# Editing a nanobody against molybdopterin-guanine dinucleotide biosynthesis protein A

The starting design is a nanobody that meets this Chloroflexales protein with all three CDRs and some framework.

Target, possibly a single domain: MFARVQSVEPSDGQRVRVVFTTGEEREIDLSPYIATGPIFALVRTDPAFFRTVFVDGGTVAWPNGADIDPDVLYHGRTPPWAEATLYTEESRSR

Starting binder: QVQLVETGGGLVQAGGSLRLSCAASGSTSSIYFVGWFRQAPGKEREFVATIIWSDDTTYYADSVKGRFTISRDNGKNMVYLQMHSLKPEDTAIYYCAAGVRGSGGTYRSKRYWGQGTQVTVSS

Folding the sequences together gives this model.
Amino acid sequence: MFARVQSVEPSDGQRVRVVFTTGEEREIDLSPYIATGPIFALVRTDPAFFRTVFVDGGTVAWPNGADIDPDVLYHGRTPPWAEATLYTEESRSR
Amino acid sequence: QVQLVETGGGLVQAGGSLRLSCAASGSTSSIYFVGWFRQAPGKEREFVATIIWSDDTTYYADSVKGRFTISRDNGKNMVYLQMHSLKPEDTAIYYCAAGVRGSGGTYRSKRYWGQGTQVTVSS
């Protein structure tokens, strides 16, 4: 029922390969999840920092304390509150 | 397992300097970053600085850039946070944290924390 991240490896761009405790392996585009928020600024703007991703507490995390909810990763959906935030940020153009 | 011990905290006047040390011991060959975090009374723990073990690349929170420097002793498991131009808002418990990857696919990555060291900056 609860899927947790067992391992993570960075791949192309802002994508990662994740193995869940269910045994399922997926390649996931993290860009929607890291697009906003000050804690994700390094993650989204510095490719070398993005590649420091690791597993902490059963999910994808970075050395500055940023992390992503494992349920969001497993279901492949943006939560409603994150959709509103992501839409606003994407509308502003980078 | 990794054990982390912070030292070097204390009381210092605003504008002063302090150097924190973090000694890592145990299964340290799996470390891939060490960082400093801090927590002021009534506030959430916040990121301060980190150093990536493979290439010594450093990253800082905006609030400390230009004032704090993270470094490590090559060939040793010692990490330092040199703090200059300290302000009363830098008052906090400072924690060392290490990111560790387990060997093979049977171990999870994990973050280890030290006990913390108090830094108090008086005006």

Numbering is sequential along each chain, without an antibody scheme. All structures and outcomes here come from computational prediction, not measurement.

The binder's Tyr32 and Phe33 (CDR1) and Ser109 (CDR3) gather around target Phe54. Phe33 and Thr50 rest on target Pro63, and framework Phe37 and Phe47 on target Asn64. In CDR2, Ile52 meets target Thr52, while Tyr59 lies against target Leu42, Asp46 and Phe49. CDR3's Arg111 forms a salt bridge with target Asp56 and a hydrogen bond to the target's Trp62 backbone.

## 1. Y59K

Lysine replaces the CDR2 tyrosine lying against target Leu42, Asp46 and Phe49. Predicted affinity falls sharply relative to the start, and no reliable pose emerges. Lysine could in principle pair with Asp46, but a flexible, charged chain probably covers the two hydrophobic residues poorly.

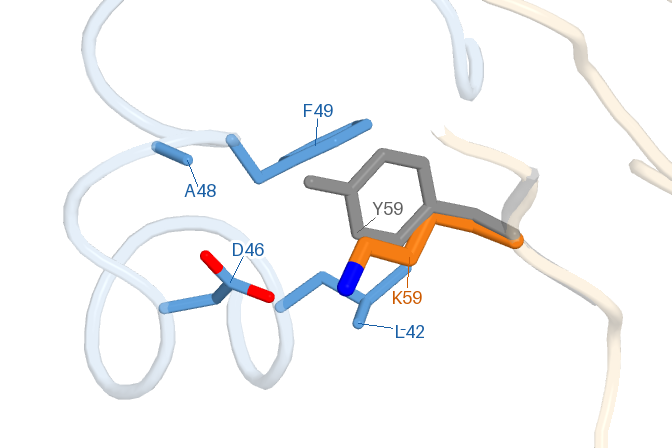
Y59K on the earlier pose near target Leu42, Asp46 and Phe49, with the old side chain gray, the new one orange and target residues blue. The close-ups each come from a single predicted structure, whose polar contacts are dashed; only those that persist from model to model count as bonds in the text.

## 2. Y59R and R101H

The same tyrosine becomes arginine, and CDR3's Arg101, which grazes target Val8, becomes histidine. Modelled binding weakens greatly, leaving the binder's placement uncertain. Another positive charge on the Leu42/Phe49 patch is the likely problem, though histidine may contribute.

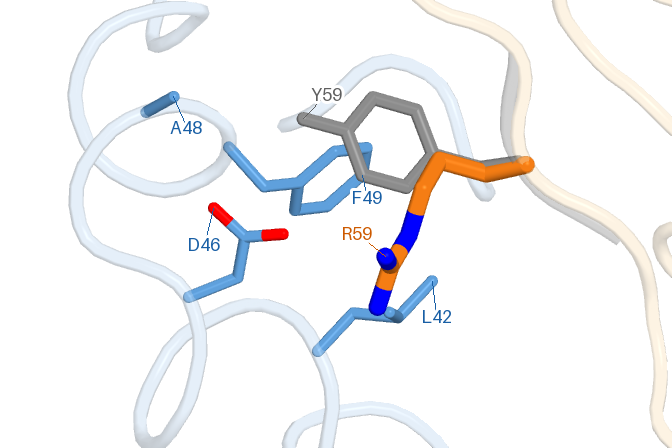
Y59R on the earlier pose, beside target Leu42, Asp46 and Phe49.

## 3. F33E

Glutamate replaces the CDR1 ring resting on target Phe54 and Pro63. The binder is predicted to bind far worse and has no dependable pose. Burying a carboxylate against nonpolar rings is plausibly costly.

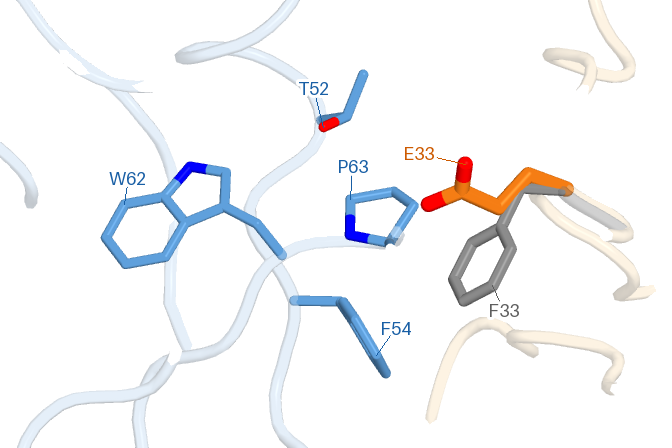
F33E on the earlier pose, near target Phe54, Trp62 and Pro63.

## 4. F33N

The same phenylalanine becomes asparagine. This makes for a much worse predicted binder, again without a settled pose. Asparagine is neutral, so losing the large nonpolar surface seems damaging even without added charge.

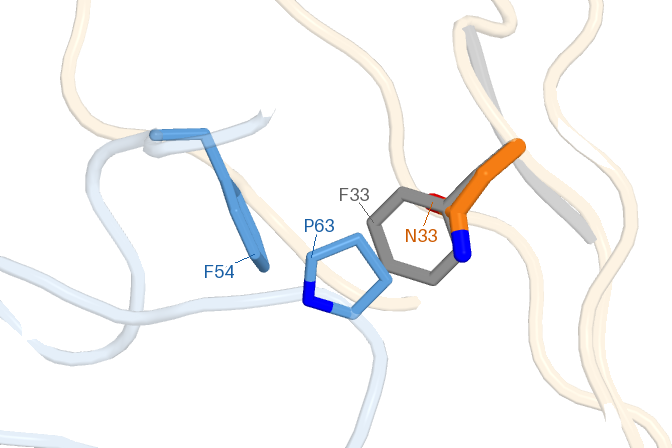
F33N on the earlier pose, with target Phe54 and Pro63.

## 5. Y59I and S109W

Isoleucine replaces Tyr59 on the Leu42/Phe49 patch, and tryptophan replaces Ser109 beside target Phe54. Together they are a major setback for computed binding, and the docking is unclear. Isoleucine may lack the ring's reach, or tryptophan may crowd the target strand.

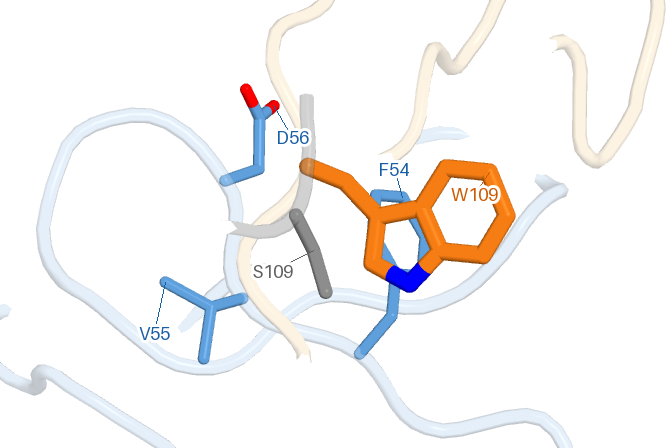
S109W with target Phe54, Val55 and Asp56.

## 6. R101Y and S109R

In CDR3, Arg101, at the edge of target Val8, becomes tyrosine, and Ser109, against target Phe54, becomes arginine. Predicted affinity turns out lower, with no trustworthy pose. Position 109 may have little room, but neither large replacement has been tried alone.

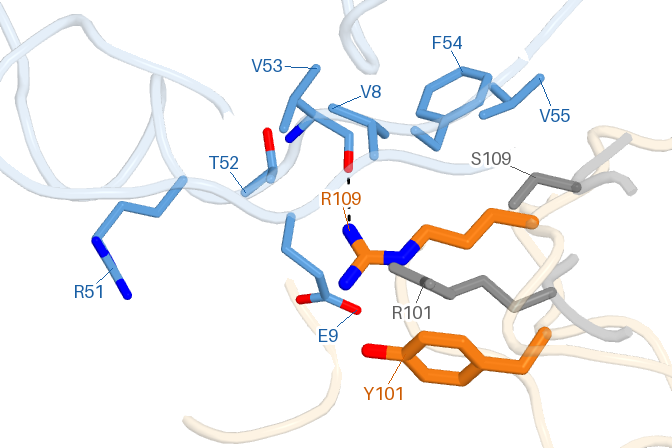
S109R and R101Y near target Val8, Val53, Phe54 and Val55.

## 7. T106D

CDR3's Thr106, which has no consistent target contact, becomes aspartate. Predicted affinity increases over the start, making this the current lead. Asp106 sits against target Ser7 and Val55. No salt bridge appears, so the gain may reflect a better-seated loop.

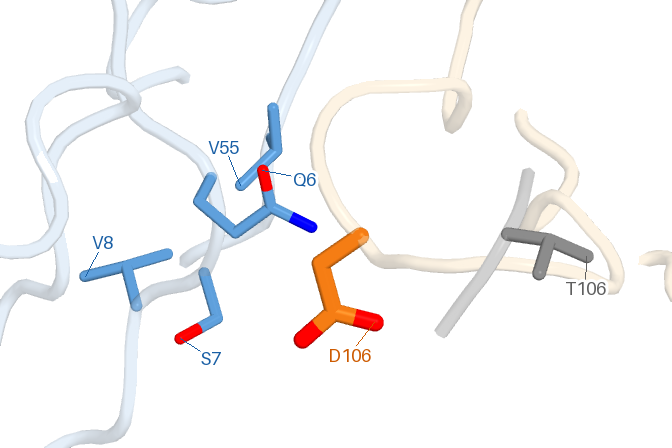
T106D near target Ser7 and Val55, with the old binder laid onto the new pose.

## 8. Y107P and K110R

Proline replaces CDR3's Tyr107, which touches target Gln6 and shares a backbone hydrogen bond with it. Arginine replaces Lys110, which brushes target Val55, Asp56 and Gly57. Binding should strengthen, by the prediction, and both edits join the current lead.

Pro107 has no lasting contact, and Arg110 only skims target Phe54 through Gly57, so contacts don't explain the gain. Proline might stiffen the loop in a useful shape.

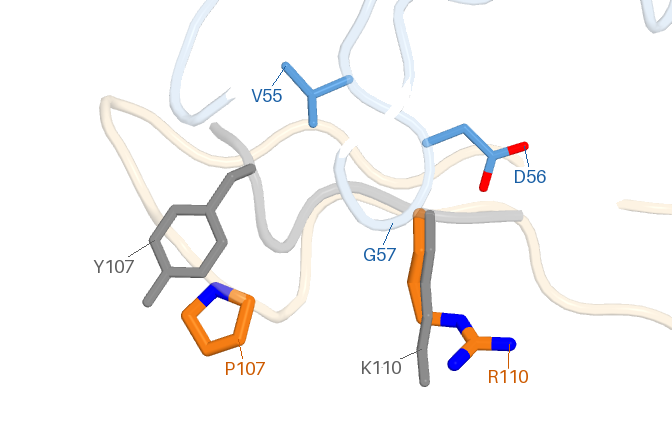
Y107P and K110R near target Val55, Asp56 and Gly57, with the old binder laid onto the new pose.

## 9. F33P and R110E

Proline replaces Phe33 on target Phe54 and Pro63, and glutamate replaces Arg110 near target Asp56. The binder is expected to bind much worse than the current lead, and its pose is unresolved. Losing the ring could be enough, although glutamate may also repel Asp56.

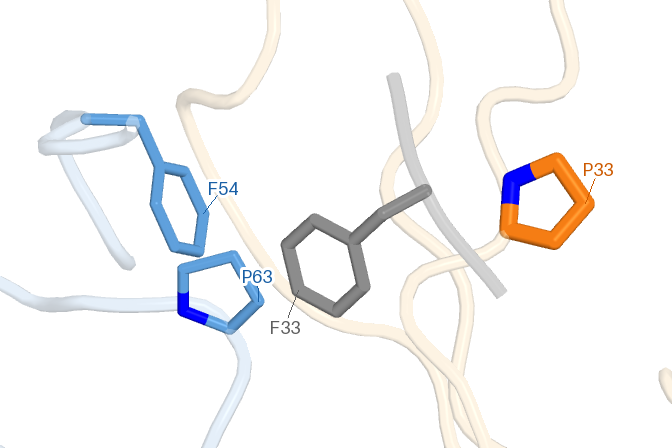
F33P on the earlier pose, beside target Phe54 and Pro63.

## 10. F33L and G99F

Phe33 becomes leucine, and CDR3's Gly99, in slight contact with target Phe54, becomes phenylalanine. The pair makes for a far poorer predicted binder with no convincing placement. A new ring at 99 apparently cannot compensate for the one lost at 33, and may add crowding.

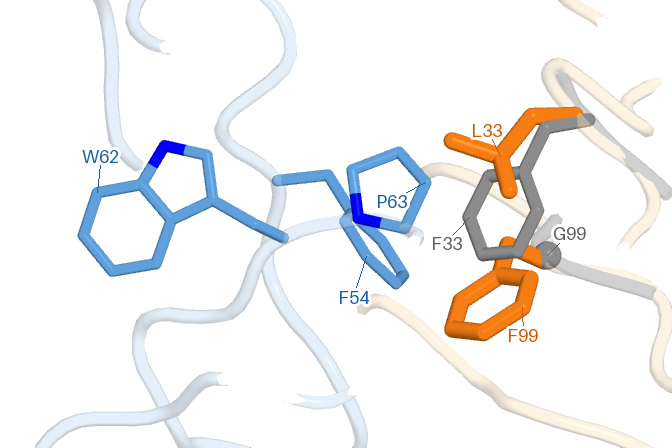
F33L and G99F on the earlier pose, near target Phe54, Trp62 and Pro63.

## 11. Y32N and S103Y

Asparagine replaces Tyr32, which in the current lead touches target Thr52 and Phe54 and hydrogen-bonds to the Thr52 backbone. Tyrosine replaces CDR3's Ser103, which has no regular contact. The change is about neutral for predicted binding, and the current lead stays.

Neither new residue engages the target steadily, but binder Arg111 now touches Phe54. Tyr32's contacts appear dispensable, or are made up for elsewhere.

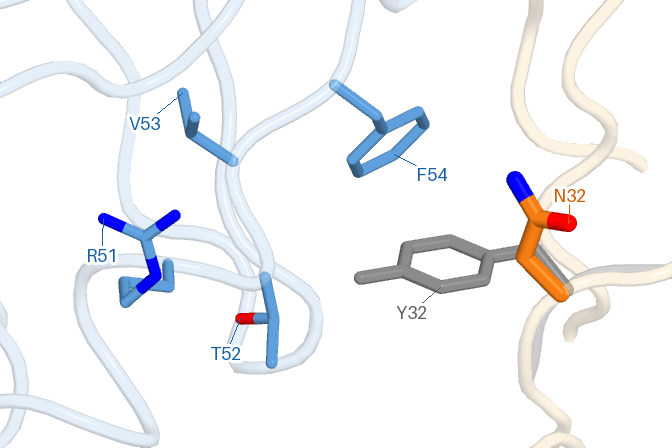
Y32N with target Thr52, Val53 and Phe54.

## 12. V34M and G104S

CDR1's Val34, which makes no steady target contact, becomes methionine. CDR3's Gly104, just within reach of target Gln6, becomes serine. Computed affinity turns out higher, and this becomes the current lead.

Ser104 hydrogen-bonds to Gln6, and binder Arg110 now rests on target Asp56. A small hydroxyl suits glutamine's amide, making that bond a plausible cause. Met34 stays off the target but could help indirectly.

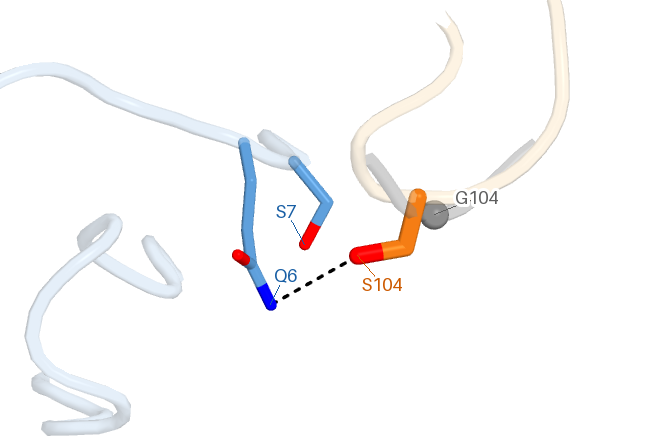
G104S with target Gln6 and Ser7.

## 13. Y32S and G99Y

Serine replaces Tyr32 against target Thr52 and Phe54, and tyrosine replaces Gly99 at the edge of Phe54. Predicted affinity drops steeply from the current lead.

Ser32 loses contact, while Tyr99 presses on Phe54. Binder Tyr59 gains a hydrogen bond to the target's Phe49 backbone, but binder Gly105 loses its backbone bond with target Gln6. Since Y32N was tolerated in its pairing, the likelier cause is bulk at 99 shifting CDR3.

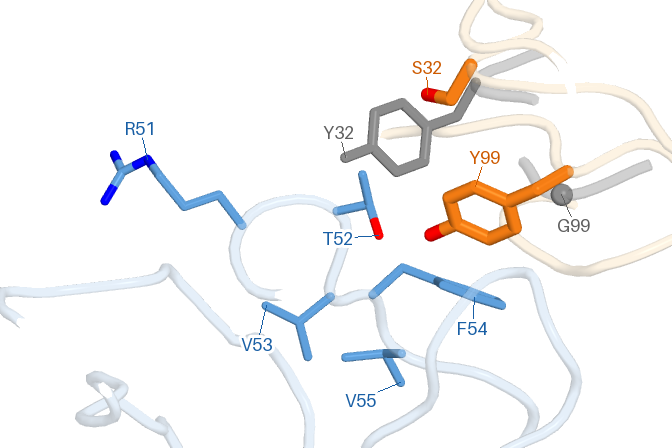
Y32S and G99Y near target Thr52, Val53 and Phe54.

## 14. Y59F and R111Y

Tyr59, on target Leu42 and Phe49, loses its hydroxyl. Tyrosine replaces Arg111, which holds the salt bridge to target Asp56 and hydrogen-bonds to the target backbone at Trp62 and Pro63. Modelled binding weakens severely, with no firm pose. Phe59 keeps the ring, so suspicion falls mainly on position 111, where tyrosine cannot reproduce arginine's charge or multiple donors.

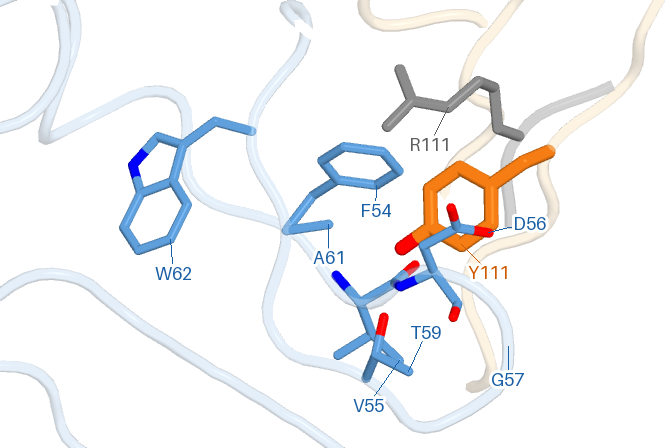
R111Y on the earlier pose, near target Phe54, Asp56 and Trp62.

## 15. F33I

Isoleucine alone replaces the ring on target Phe54 and Pro63. The binder is predicted to bind far worse and cannot be placed with confidence. Hydrophobicity seems insufficient here: a branched chain probably cannot match phenylalanine's broad, flat face.

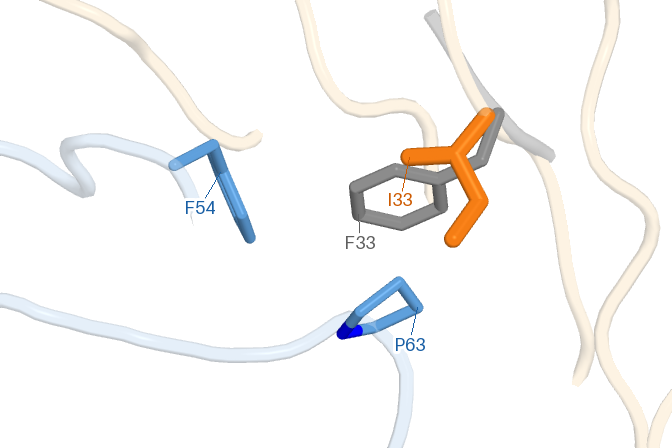
F33I on the earlier pose, with target Phe54 and Pro63.

## 16. Y32D and R108E

Aspartate replaces Tyr32 at target Thr52 and Phe54. Glutamate replaces CDR3's Arg108, which has no persistent contact. This makes for an essentially unchanged binder in the prediction, so neither edit is kept.

Asp32 disengages, while Glu108 forms a salt bridge with target Arg4 and touches Gly57. Binder Ser109 picks up target Val55, but Gly105's bond to Gln6 and Arg110's contact with Asp56 disappear. Gains and losses may simply cancel.

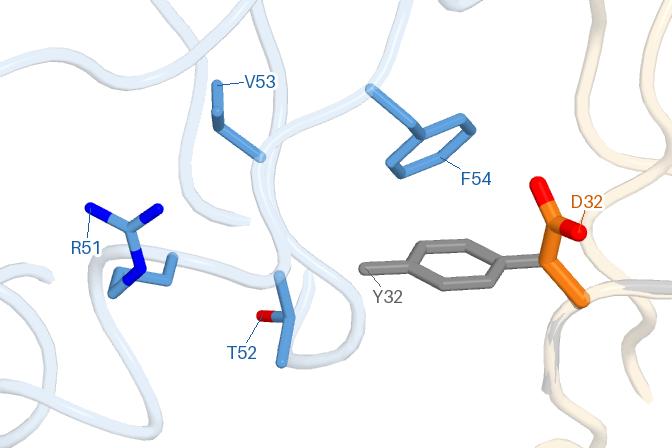
Y32D with target Arg51, Thr52 and Phe54.

## What this target wants

Design 12 is the best overall, carrying V34M, G104S, T106D, Y107P and K110R. Its modelled interface is confident, and its predicted binding is far better than the start's.

Final binder: QVQLVETGGGLVQAGGSLRLSCAASGSTSSIYFMGWFRQAPGKEREFVATIIWSDDTTYYADSVKGRFTISRDNGKNMVYLQMHSLKPEDTAIYYCAAGVRGSSGDPRSRRYWGQGTQVTVSS

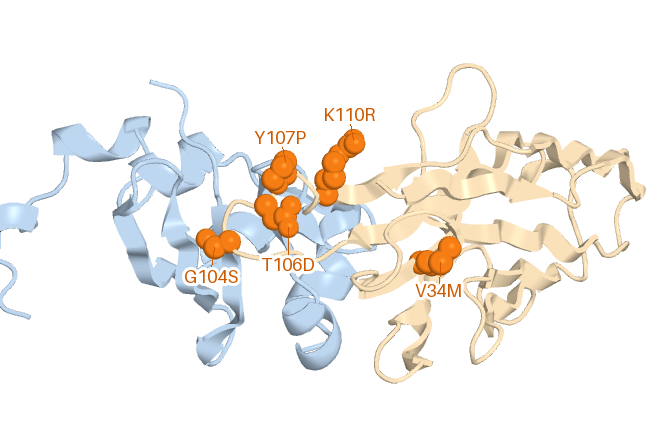
The final complex, with the target pale blue, the binder pale orange and side chains that differ from the start as orange spheres.

The predictions favor keeping phenylalanine at binder position 33 for target Phe54 and Pro63, tyrosine at 59 for Leu42 and Phe49, and arginine at 111 for Asp56 and the nearby backbone. The evidence is strongest at 33, since 111 was only changed in a pair. Binder Phe37, Phe47, Thr50 and Ile52 also line the interface but were never varied.

The favored edits lie mostly in CDR3: a small hydrogen-bonding residue at 104 for target Gln6, aspartate at 106, and proline at 107 together with arginine at 110. Tyr32 looks more replaceable, although no design lacking it improves on the lead.

The predictions argue against charged, polar or aliphatic replacements at 33, positive charge at 59 and, on the weaker evidence of paired edits, bulky side chains at 99 or 109.